# Side-chain changes in a minibinder against a DtxR-family repressor

The target was the iron (metal) dependent repressor of the DtxR family from Eubacteriales.

Target sequence: MDKSNDFFTLKGYARMEKSQITSAMEDYLEMIYRMHQEKRDLRITALAEALNVKPSSASRMVTNLARQELVSFEKYGIISLTEKGASLGGYLLFRHEILHRFFCYLNHSSCELEQVEKVEHFIDSQTIWNMKLFLEKHQNEH

Starting minibinder sequence: SYEDLTPAEKELNREIIAVLLQMAKDMVRKMEKIPVSDERAQDLLQLAQSLKKQAKQLYATPETLREFDELIRRIKELIEENRAQ

The two are predicted to dock like this:
Amino acid sequence: MDKSNDFFTLKGYARMEKSQITSAMEDYLEMIYRMHQEKRDLRITALAEALNVKPSSASRMVTNLARQELVSFEKYGIISLTEKGASLGGYLLFRHEILHRFFCYLNHSSCELEQVEKVEHFIDSQTIWNMKLFLEKHQNEH
Amino acid sequence: SYEDLTPAEKELNREIIAVLLQMAKDMVRKMEKIPVSDERAQDLLQLAQSLKKQAKQLYATPETLREFDELIRRIKELIEENRAQ
């Protein structure tokens, strides 16, 4: 494994540990990152709809994320990702995708979202990286 | 059956089992560090039991199955400790 890749993964892991964010905050940041990748408007109402929560709950959580410097409020009520937020959010989406691919591989299925959502907040980045390496080795074999 | 596995298939099984065991270890470590609701802890217990079952289906050694048992026992202890508080 390239030493530079290990450093990048460790840096992302360190940012997550230092931030000490809750599982709920992780869910919000992951959704915000997903919406950003899909070029969707990042407004409180859109985020609340995507997460199926009340707008007041979404507003409170976005404020918490802003306190952690993971997001910021822009003009006209748009939420933006900070550099720190994009880095951590990108890792969280990656973690979600790797776990989903692993469970689908293990169970010979096309959808394992419920199980992923139950466990994803509890899996260390080293394990996610090892899963990625496993999938690269075995998932594309013919 | 175990006897029908090629050396490559046995190695694949060992790799999968190692990942399953690491997942269980991660879950226990996190449960010891952060507060977990009773509902979430029960979900994690059920998952750990499922990971052991999958490892057994892949012919995990008795030693590896005992490692799963110790982790599952620890999760049960953490659930009881949280209820006592």

All structures here were computed rather than measured, and each effect on binding reflects how a structure prediction model judged the interface.

## 1. Positions 36 and 44

With serine in place of Val36 and tyrosine in place of Leu44, the binder ranked lower than the starting design, which remained the incumbent. Val36, in a loop, and Leu44, on helix 2, had both rested against target Phe122. The variant could not be placed reliably, perhaps because hydroxyl groups suited that nonpolar contact poorly.

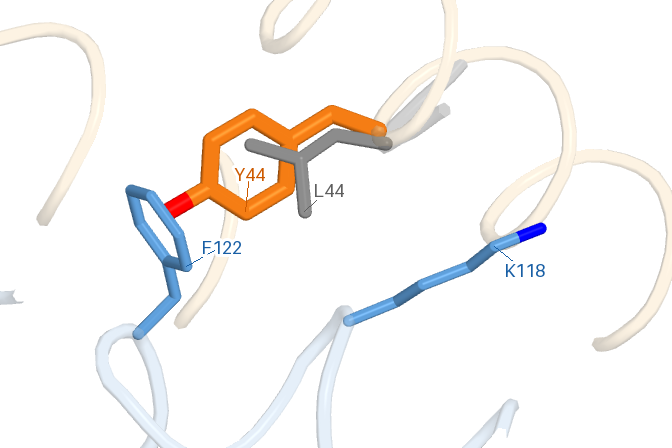
Tyrosine (orange) in place of Leu44 (gray), overlaid on the incumbent's pose, with target Lys118 and Phe122 in blue. Only one of the repeated predictions is pictured each time, with dashes for its possible hydrogen bonds; the text goes by what most predictions agree on, which may be fewer bonds.

## 2. Positions 26 and 34

Asparagine in place of Asp26, with valine in place of Ile34, was predicted to weaken binding. On helix 1, Asp26 had hydrogen-bonded to target Thr127 and the backbone of target Asp124, while loop residue Ile34 had no consistent contact. An amide should ease repulsion from Asp124, but no dependable pose emerged, so the carboxylate may have been worth more as a hydrogen-bond acceptor.

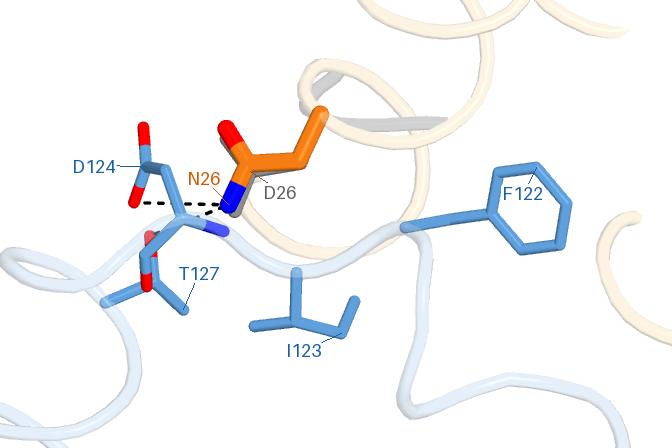
Asparagine in place of Asp26, with target Ile123, Asp124 and Thr127.

## 3. Positions 26 and 30

Predicted affinity was lower with glutamate in place of Asp26 and glutamine in place of Lys30. On helix 1, Lys30 had formed a salt bridge with target Glu17 and leaned on target Phe122. The new geometry was uncertain, but glutamine cannot make that ion pair, and the longer glutamate may have overshot aspartate's hydrogen-bond partners.

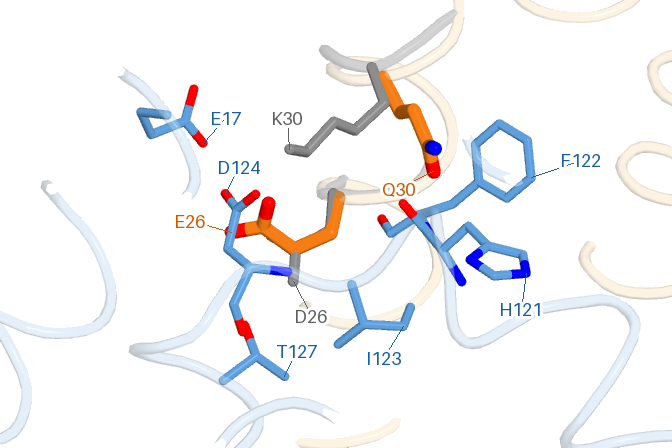
Glutamate in place of Asp26 and glutamine in place of Lys30, overlaid on the incumbent's pose near target Glu17, Phe122 and Asp124.

## 4. Positions 20 and 40

The variant with tyrosine in place of Leu20 and proline in place of Arg40 was predicted to bind worse. Leu20, on helix 1, had touched target Phe102, and Arg40, on helix 2, target Phe122. Lacking a trustworthy pose, I could only suspect crowding by tyrosine or distortion of the helix by proline.

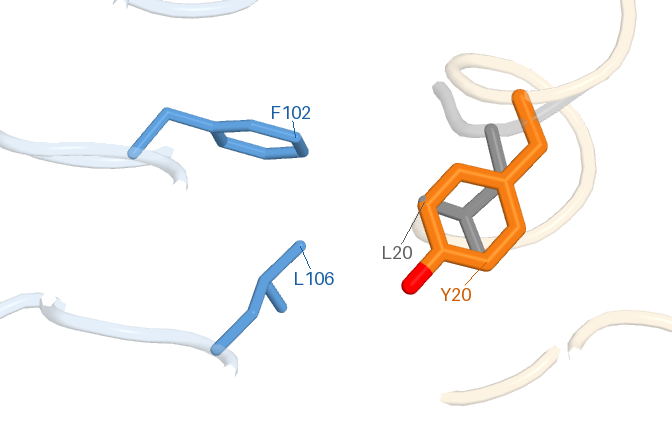
Tyrosine in place of Leu20, with target Phe102 and Leu106.

## 5. Positions 22 and 44

Tyrosine in place of Gln22, together with phenylalanine in place of Leu44, was predicted to be deleterious. Gln22, on helix 1, had lain against target Thr127, and Leu44 against target Phe122. The variant found no convincing orientation, possibly because one or both rings needed more room than these sites offered.

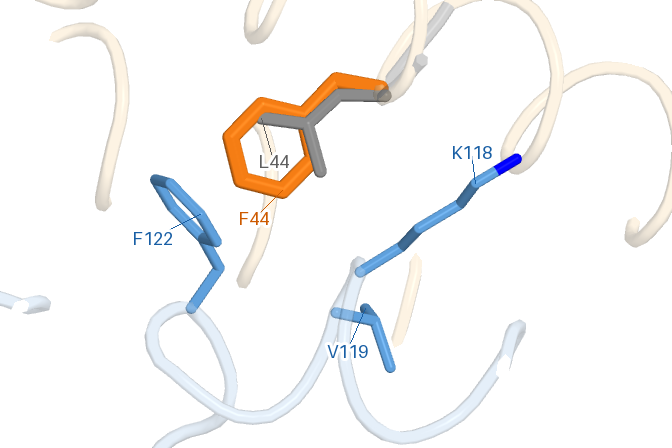
Phenylalanine in place of Leu44, overlaid on the incumbent's pose near target Val119 and Phe122.

## 6. Positions 16 and 23

A binder carrying valine in place of Ile16 and phenylalanine in place of Met23 ranked lower. Along helix 1, Ile16 had met target Phe134, and Met23 had nestled among target Phe103, Ile123 and Met131. The new contacts were unresolved; valine may have fallen short, or the rigid ring may have fitted less well than flexible methionine.

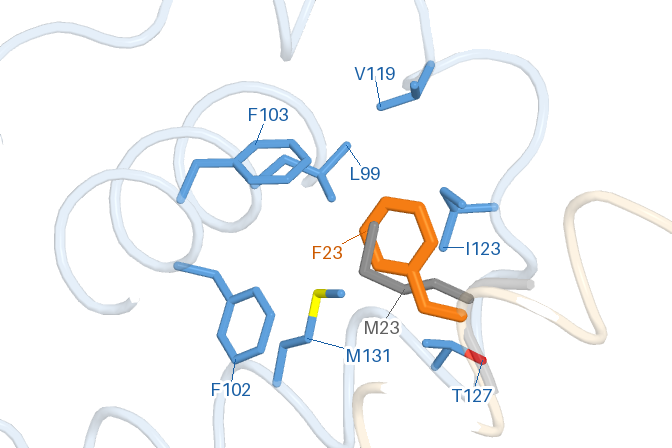
Phenylalanine in place of Met23, with target Phe103, Ile123 and Met131.

## 7. Positions 12 and 40

Putting tyrosine in place of Leu12 and aspartate in place of Arg40 lowered predicted affinity. Leu12, on helix 1, had contacted target Phe134 and His138. Aspartate lacks the long aliphatic stem that arginine could lay against target Phe122, a plausible cost, although the modelled complex was too uncertain to show it.

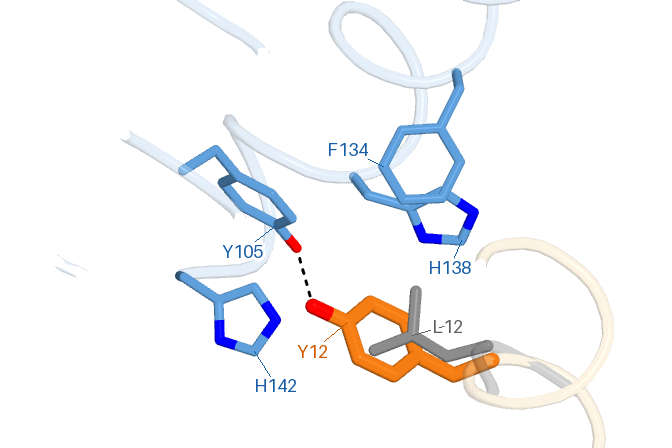
Tyrosine in place of Leu12, with target Tyr105, Phe134 and His138.

## 8. Positions 15, 19, 23 and 44

This variant had leucine in place of Glu15, leucine in place of Val19, valine in place of Met23 and isoleucine in place of Leu44. It ranked far higher and became the incumbent.

On helix 1, Leu19 kept valine's contacts with target Phe102 and Met131 and also reached Asn130 and Phe134. Val23 lost methionine's contact with target Phe103 and only grazed Ile123, Thr127 and Met131. Leu15 lay against target Phe134 and His138, giving up glutamate's salt bridge to Lys137 and hydrogen bond to His138. Ile44 stayed on target Phe122, and binder Ile16 picked up target Tyr105. More bulk at 19 and less at 23 may have seated the helix better, but this variant isolated no single change.

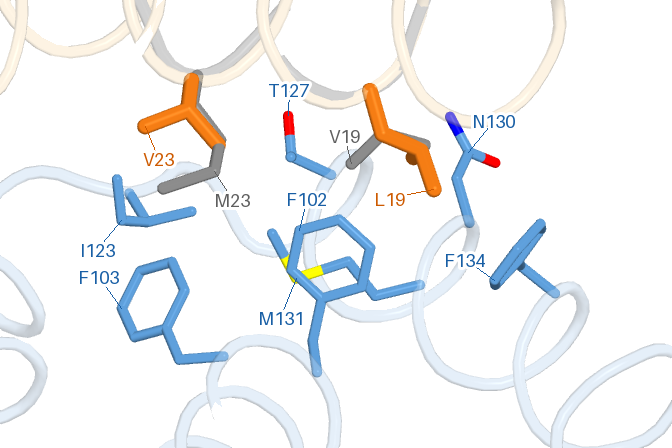
Valine in place of Met23 and leucine in place of Val19, with target Phe102, Ile123, Met131 and Phe134.

## 9. Positions 16, 19, 22 and 36

Tryptophan in place of Ile16, arginine in place of Leu19, methionine in place of Gln22 and phenylalanine in place of Val36 were together predicted to weaken binding greatly. No reliable complex emerged. Leu19 had sat among target Phe102, Met131 and Phe134, probably a costly place to bury a charge, and methionine could not be expected to reproduce Gln22's hydrogen bond to target Asn130.

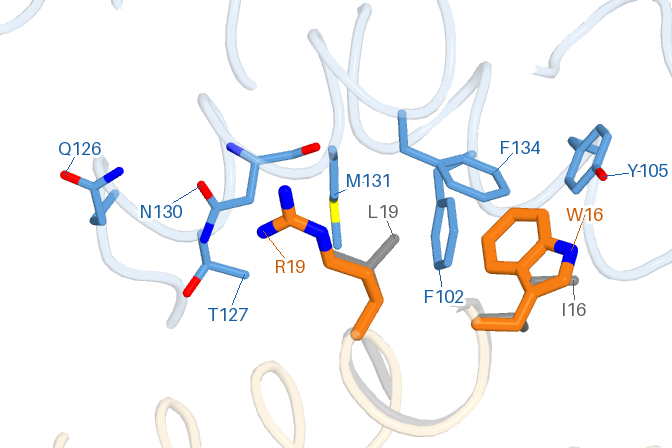
Arginine in place of Leu19 and tryptophan in place of Ile16, overlaid on the incumbent's pose near target Phe102, Tyr105 and Phe134.

## 10. Positions 12 and 40

Arginine in place of Leu12, with glutamine in place of Arg40, was predicted to be roughly neutral and was not kept. Arg12 still touched target Phe134 and His138, and Gln40 still touched target Phe122, although binder Ile16 lost target Tyr105. The methylene groups of these polar side chains apparently supplied enough packing surface.

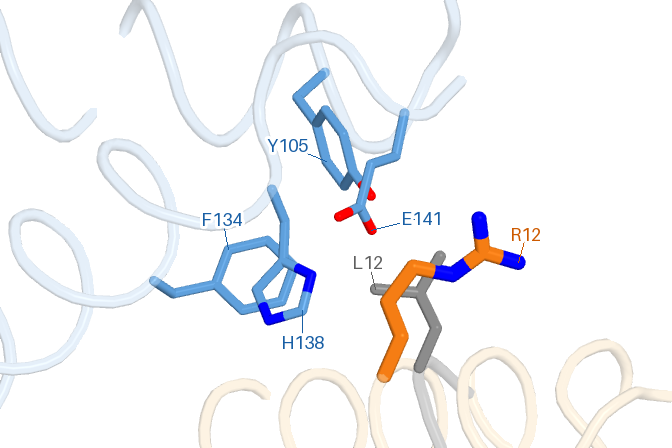
Arginine in place of Leu12, with target Phe134, His138 and Glu141.

## 11. Positions 26 and 44

With leucine in place of Asp26 and arginine in place of Ile44, predicted affinity was far lower. The binder's placement became doubtful. Leucine's side chain cannot hydrogen-bond to target Thr127 or the Asp124 backbone, and arginine brought charge to a position that had faced target Phe122. Either could have accounted for the drop.

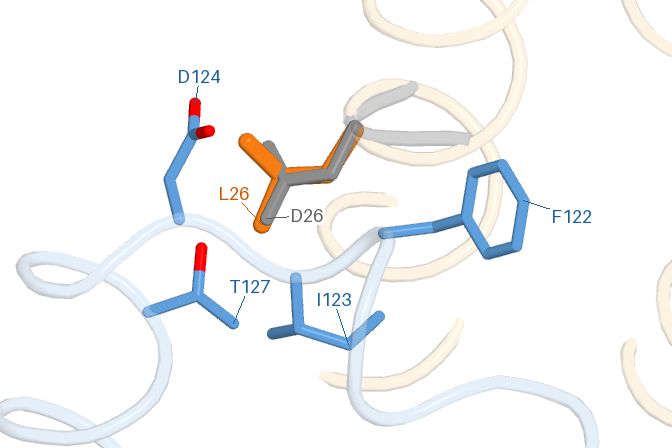
Leucine in place of Asp26, overlaid on the incumbent's pose near target Asp124 and Thr127.

## 12. Positions 16, 19, 20 and 23

This variant combined phenylalanine in place of Ile16, tryptophan in place of Leu19, aspartate in place of Leu20 and tyrosine in place of Val23. It ranked far lower, with no well-defined pose. The aromatic rings probably overfilled the face of helix 1, while aspartate put a charge where Leu20 had met target Phe102 and Leu106.

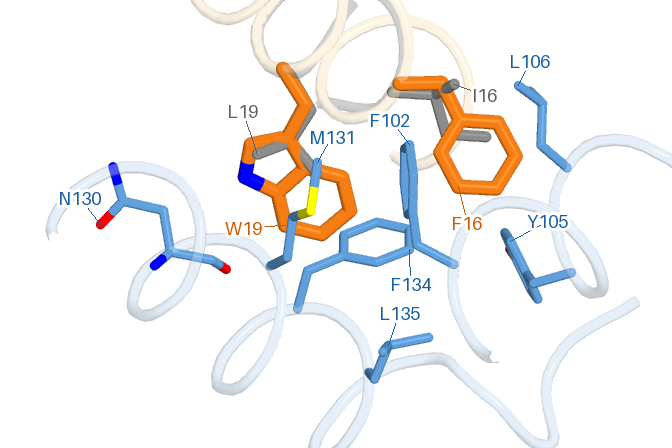
Tryptophan in place of Leu19 and phenylalanine in place of Ile16, overlaid on the incumbent's pose near target Phe102, Met131 and Phe134.

## 13. Positions 12, 19, 20 and 22

Given lysine in place of Leu12, glutamate in place of Leu19, valine in place of Leu20 and phenylalanine in place of Gln22, the binder was predicted to bind much worse. Its contacts could not be assigned. Charge at 19, facing target Phe102 and Met131, was again a suspect, as were a shorter reach toward target Leu106 and loss of the hydrogen bond to target Asn130.

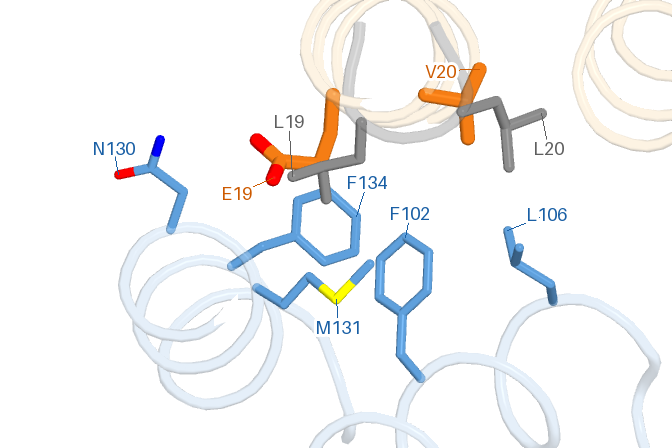
Glutamate in place of Leu19 and valine in place of Leu20, with target Phe102, Leu106 and Met131.

## 14. Positions 12 and 54

Glutamine in place of Leu12, paired with leucine in place of Gln54, was predicted to be strongly deleterious. On helix 2, Gln54 had touched target Leu106 and hydrogen-bonded to target Asn107. Since position 12 had tolerated arginine, losing that bond seemed the likelier cause, but there was no credible pose to check.

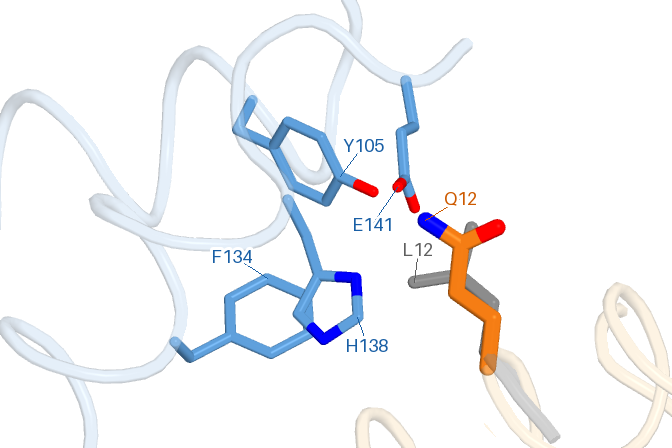
Glutamine in place of Leu12, overlaid on the incumbent's pose near target Phe134 and His138.

## 15. Positions 15 and 44

With glutamate in place of Leu15 and leucine in place of Ile44, the variant was predicted to bind better and became the incumbent. Glu15 regained the salt bridge to target Lys137 and the hydrogen bond to His138 while still lying against Phe134. Leu44 reached target Val119 as well as Phe122, and binder Ile16 lost target Tyr105.

Both changes restored starting residues, leaving only Leu19 and Val23 different. That pair was therefore sufficient for the large predicted gain over the start.

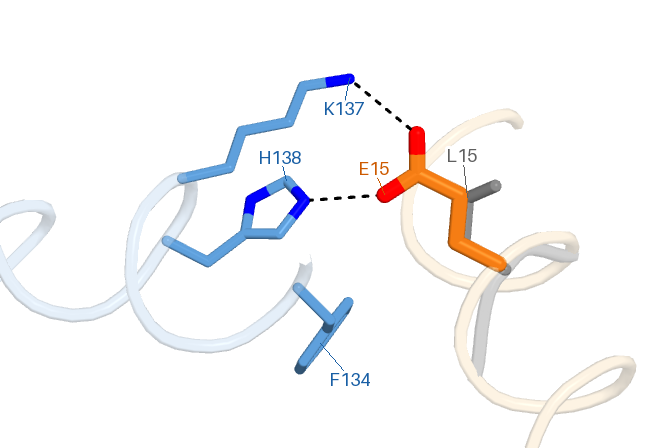
Glutamate in place of Leu15, with target Phe134, Lys137 and His138.

## 16. Positions 15, 16, 43 and 47

Leucine in place of Glu15, methionine in place of Ile16, tyrosine in place of Asp43 and aspartate in place of Leu47 gave a far lower predicted affinity. On helix 2, Asp43 had paired with target Lys118, and Leu47 had covered target Gln115 and Val119. The pose was indeterminate, but removing the salt bridges at 15 and 43 and charging a nonpolar contact could each have contributed.

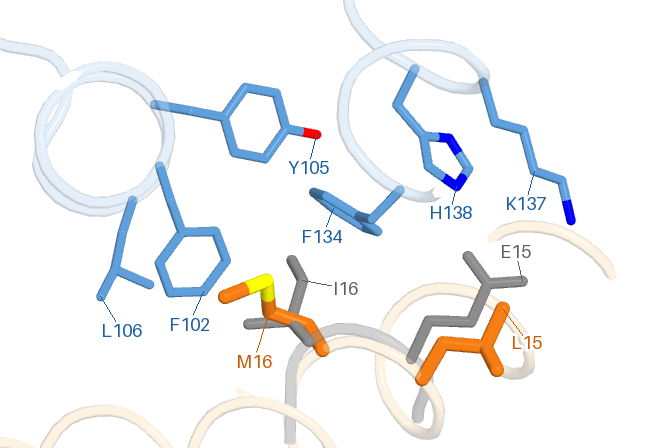
Methionine in place of Ile16 and leucine in place of Glu15, overlaid on the incumbent's pose near target Phe134, Lys137 and His138.

## 17. Positions 16 and 19

Leucine in place of Ile16, with isoleucine in place of Leu19, was predicted to strengthen binding, and both changes were kept. Where Ile16 had touched only target Phe134, Leu16 also reached Phe102 and Leu106. Ile19 held on to target Phe102, Met131 and Phe134 but let go of Asn130. Because these residues are isomers, the gain presumably came from branching that better matched the surface.

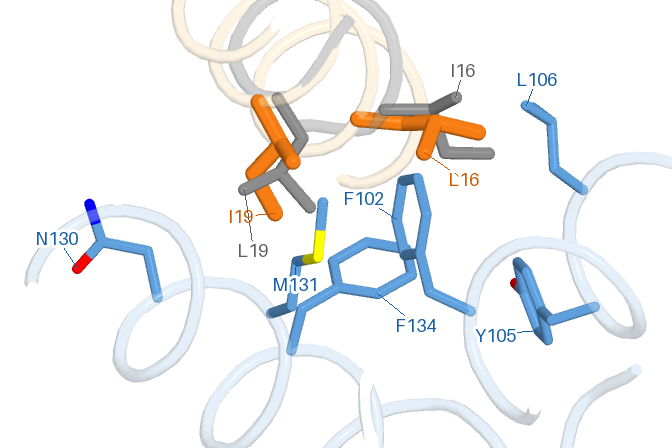
Isoleucine in place of Leu19 and leucine in place of Ile16, with target Phe102, Leu106, Met131 and Phe134.

## What this target wants from a binder

Variant 17 was the best overall and ranked far higher than the start. It carried leucine in place of Ile16, isoleucine in place of Val19 and valine in place of Met23.

Final sequence: SYEDLTPAEKELNRELIAILLQVAKDMVRKMEKIPVSDERAQDLLQLAQSLKKQAKQLYATPETLREFDELIRRIKELIEENRAQ

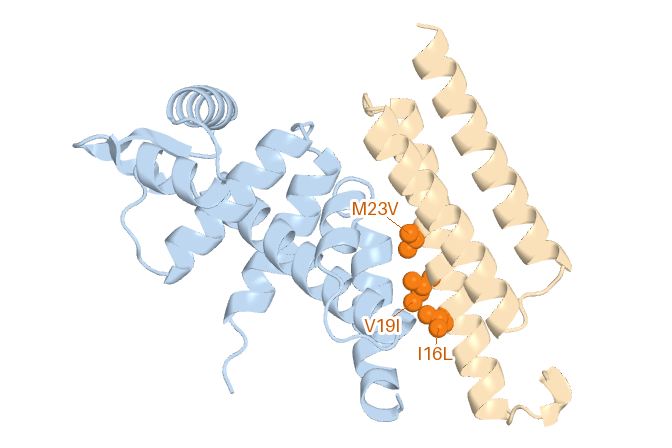
The final complex, with the target pale blue, the binder pale orange and the side chains that differ from the start as orange spheres.

The predictions favored an aliphatic face on binder helix 1, with Leu16, Ile19 and Leu20 covering the patch formed by target Phe102, Leu106, Met131 and Phe134, and a small Val23 beside target Ile123. Binder Met27, Val36, Leu44 and Leu47 covered a second patch around target Val119 and Phe122.

Around that core, they favored keeping matched polar partners: binder Glu15 with target Lys137 and His138, Gln22 with target Asn130, Asp26 with target Thr127 and the Asp124 backbone, Asp43 with target Lys118, and Gln54 with target Asn107. Binder Arg29 and Lys30 complemented the charge of target Asp124. Positions 12 and 40 tolerated arginine and glutamine, respectively.

Because changes always came in groups, the cautions for individual positions are inferences. The predictions argued against charge at binder positions 19, 20, 44 and 47, against aromatic bulk at 16, 19, 20, 22, 23 and 44, and against replacing Asp26, even with a close relative.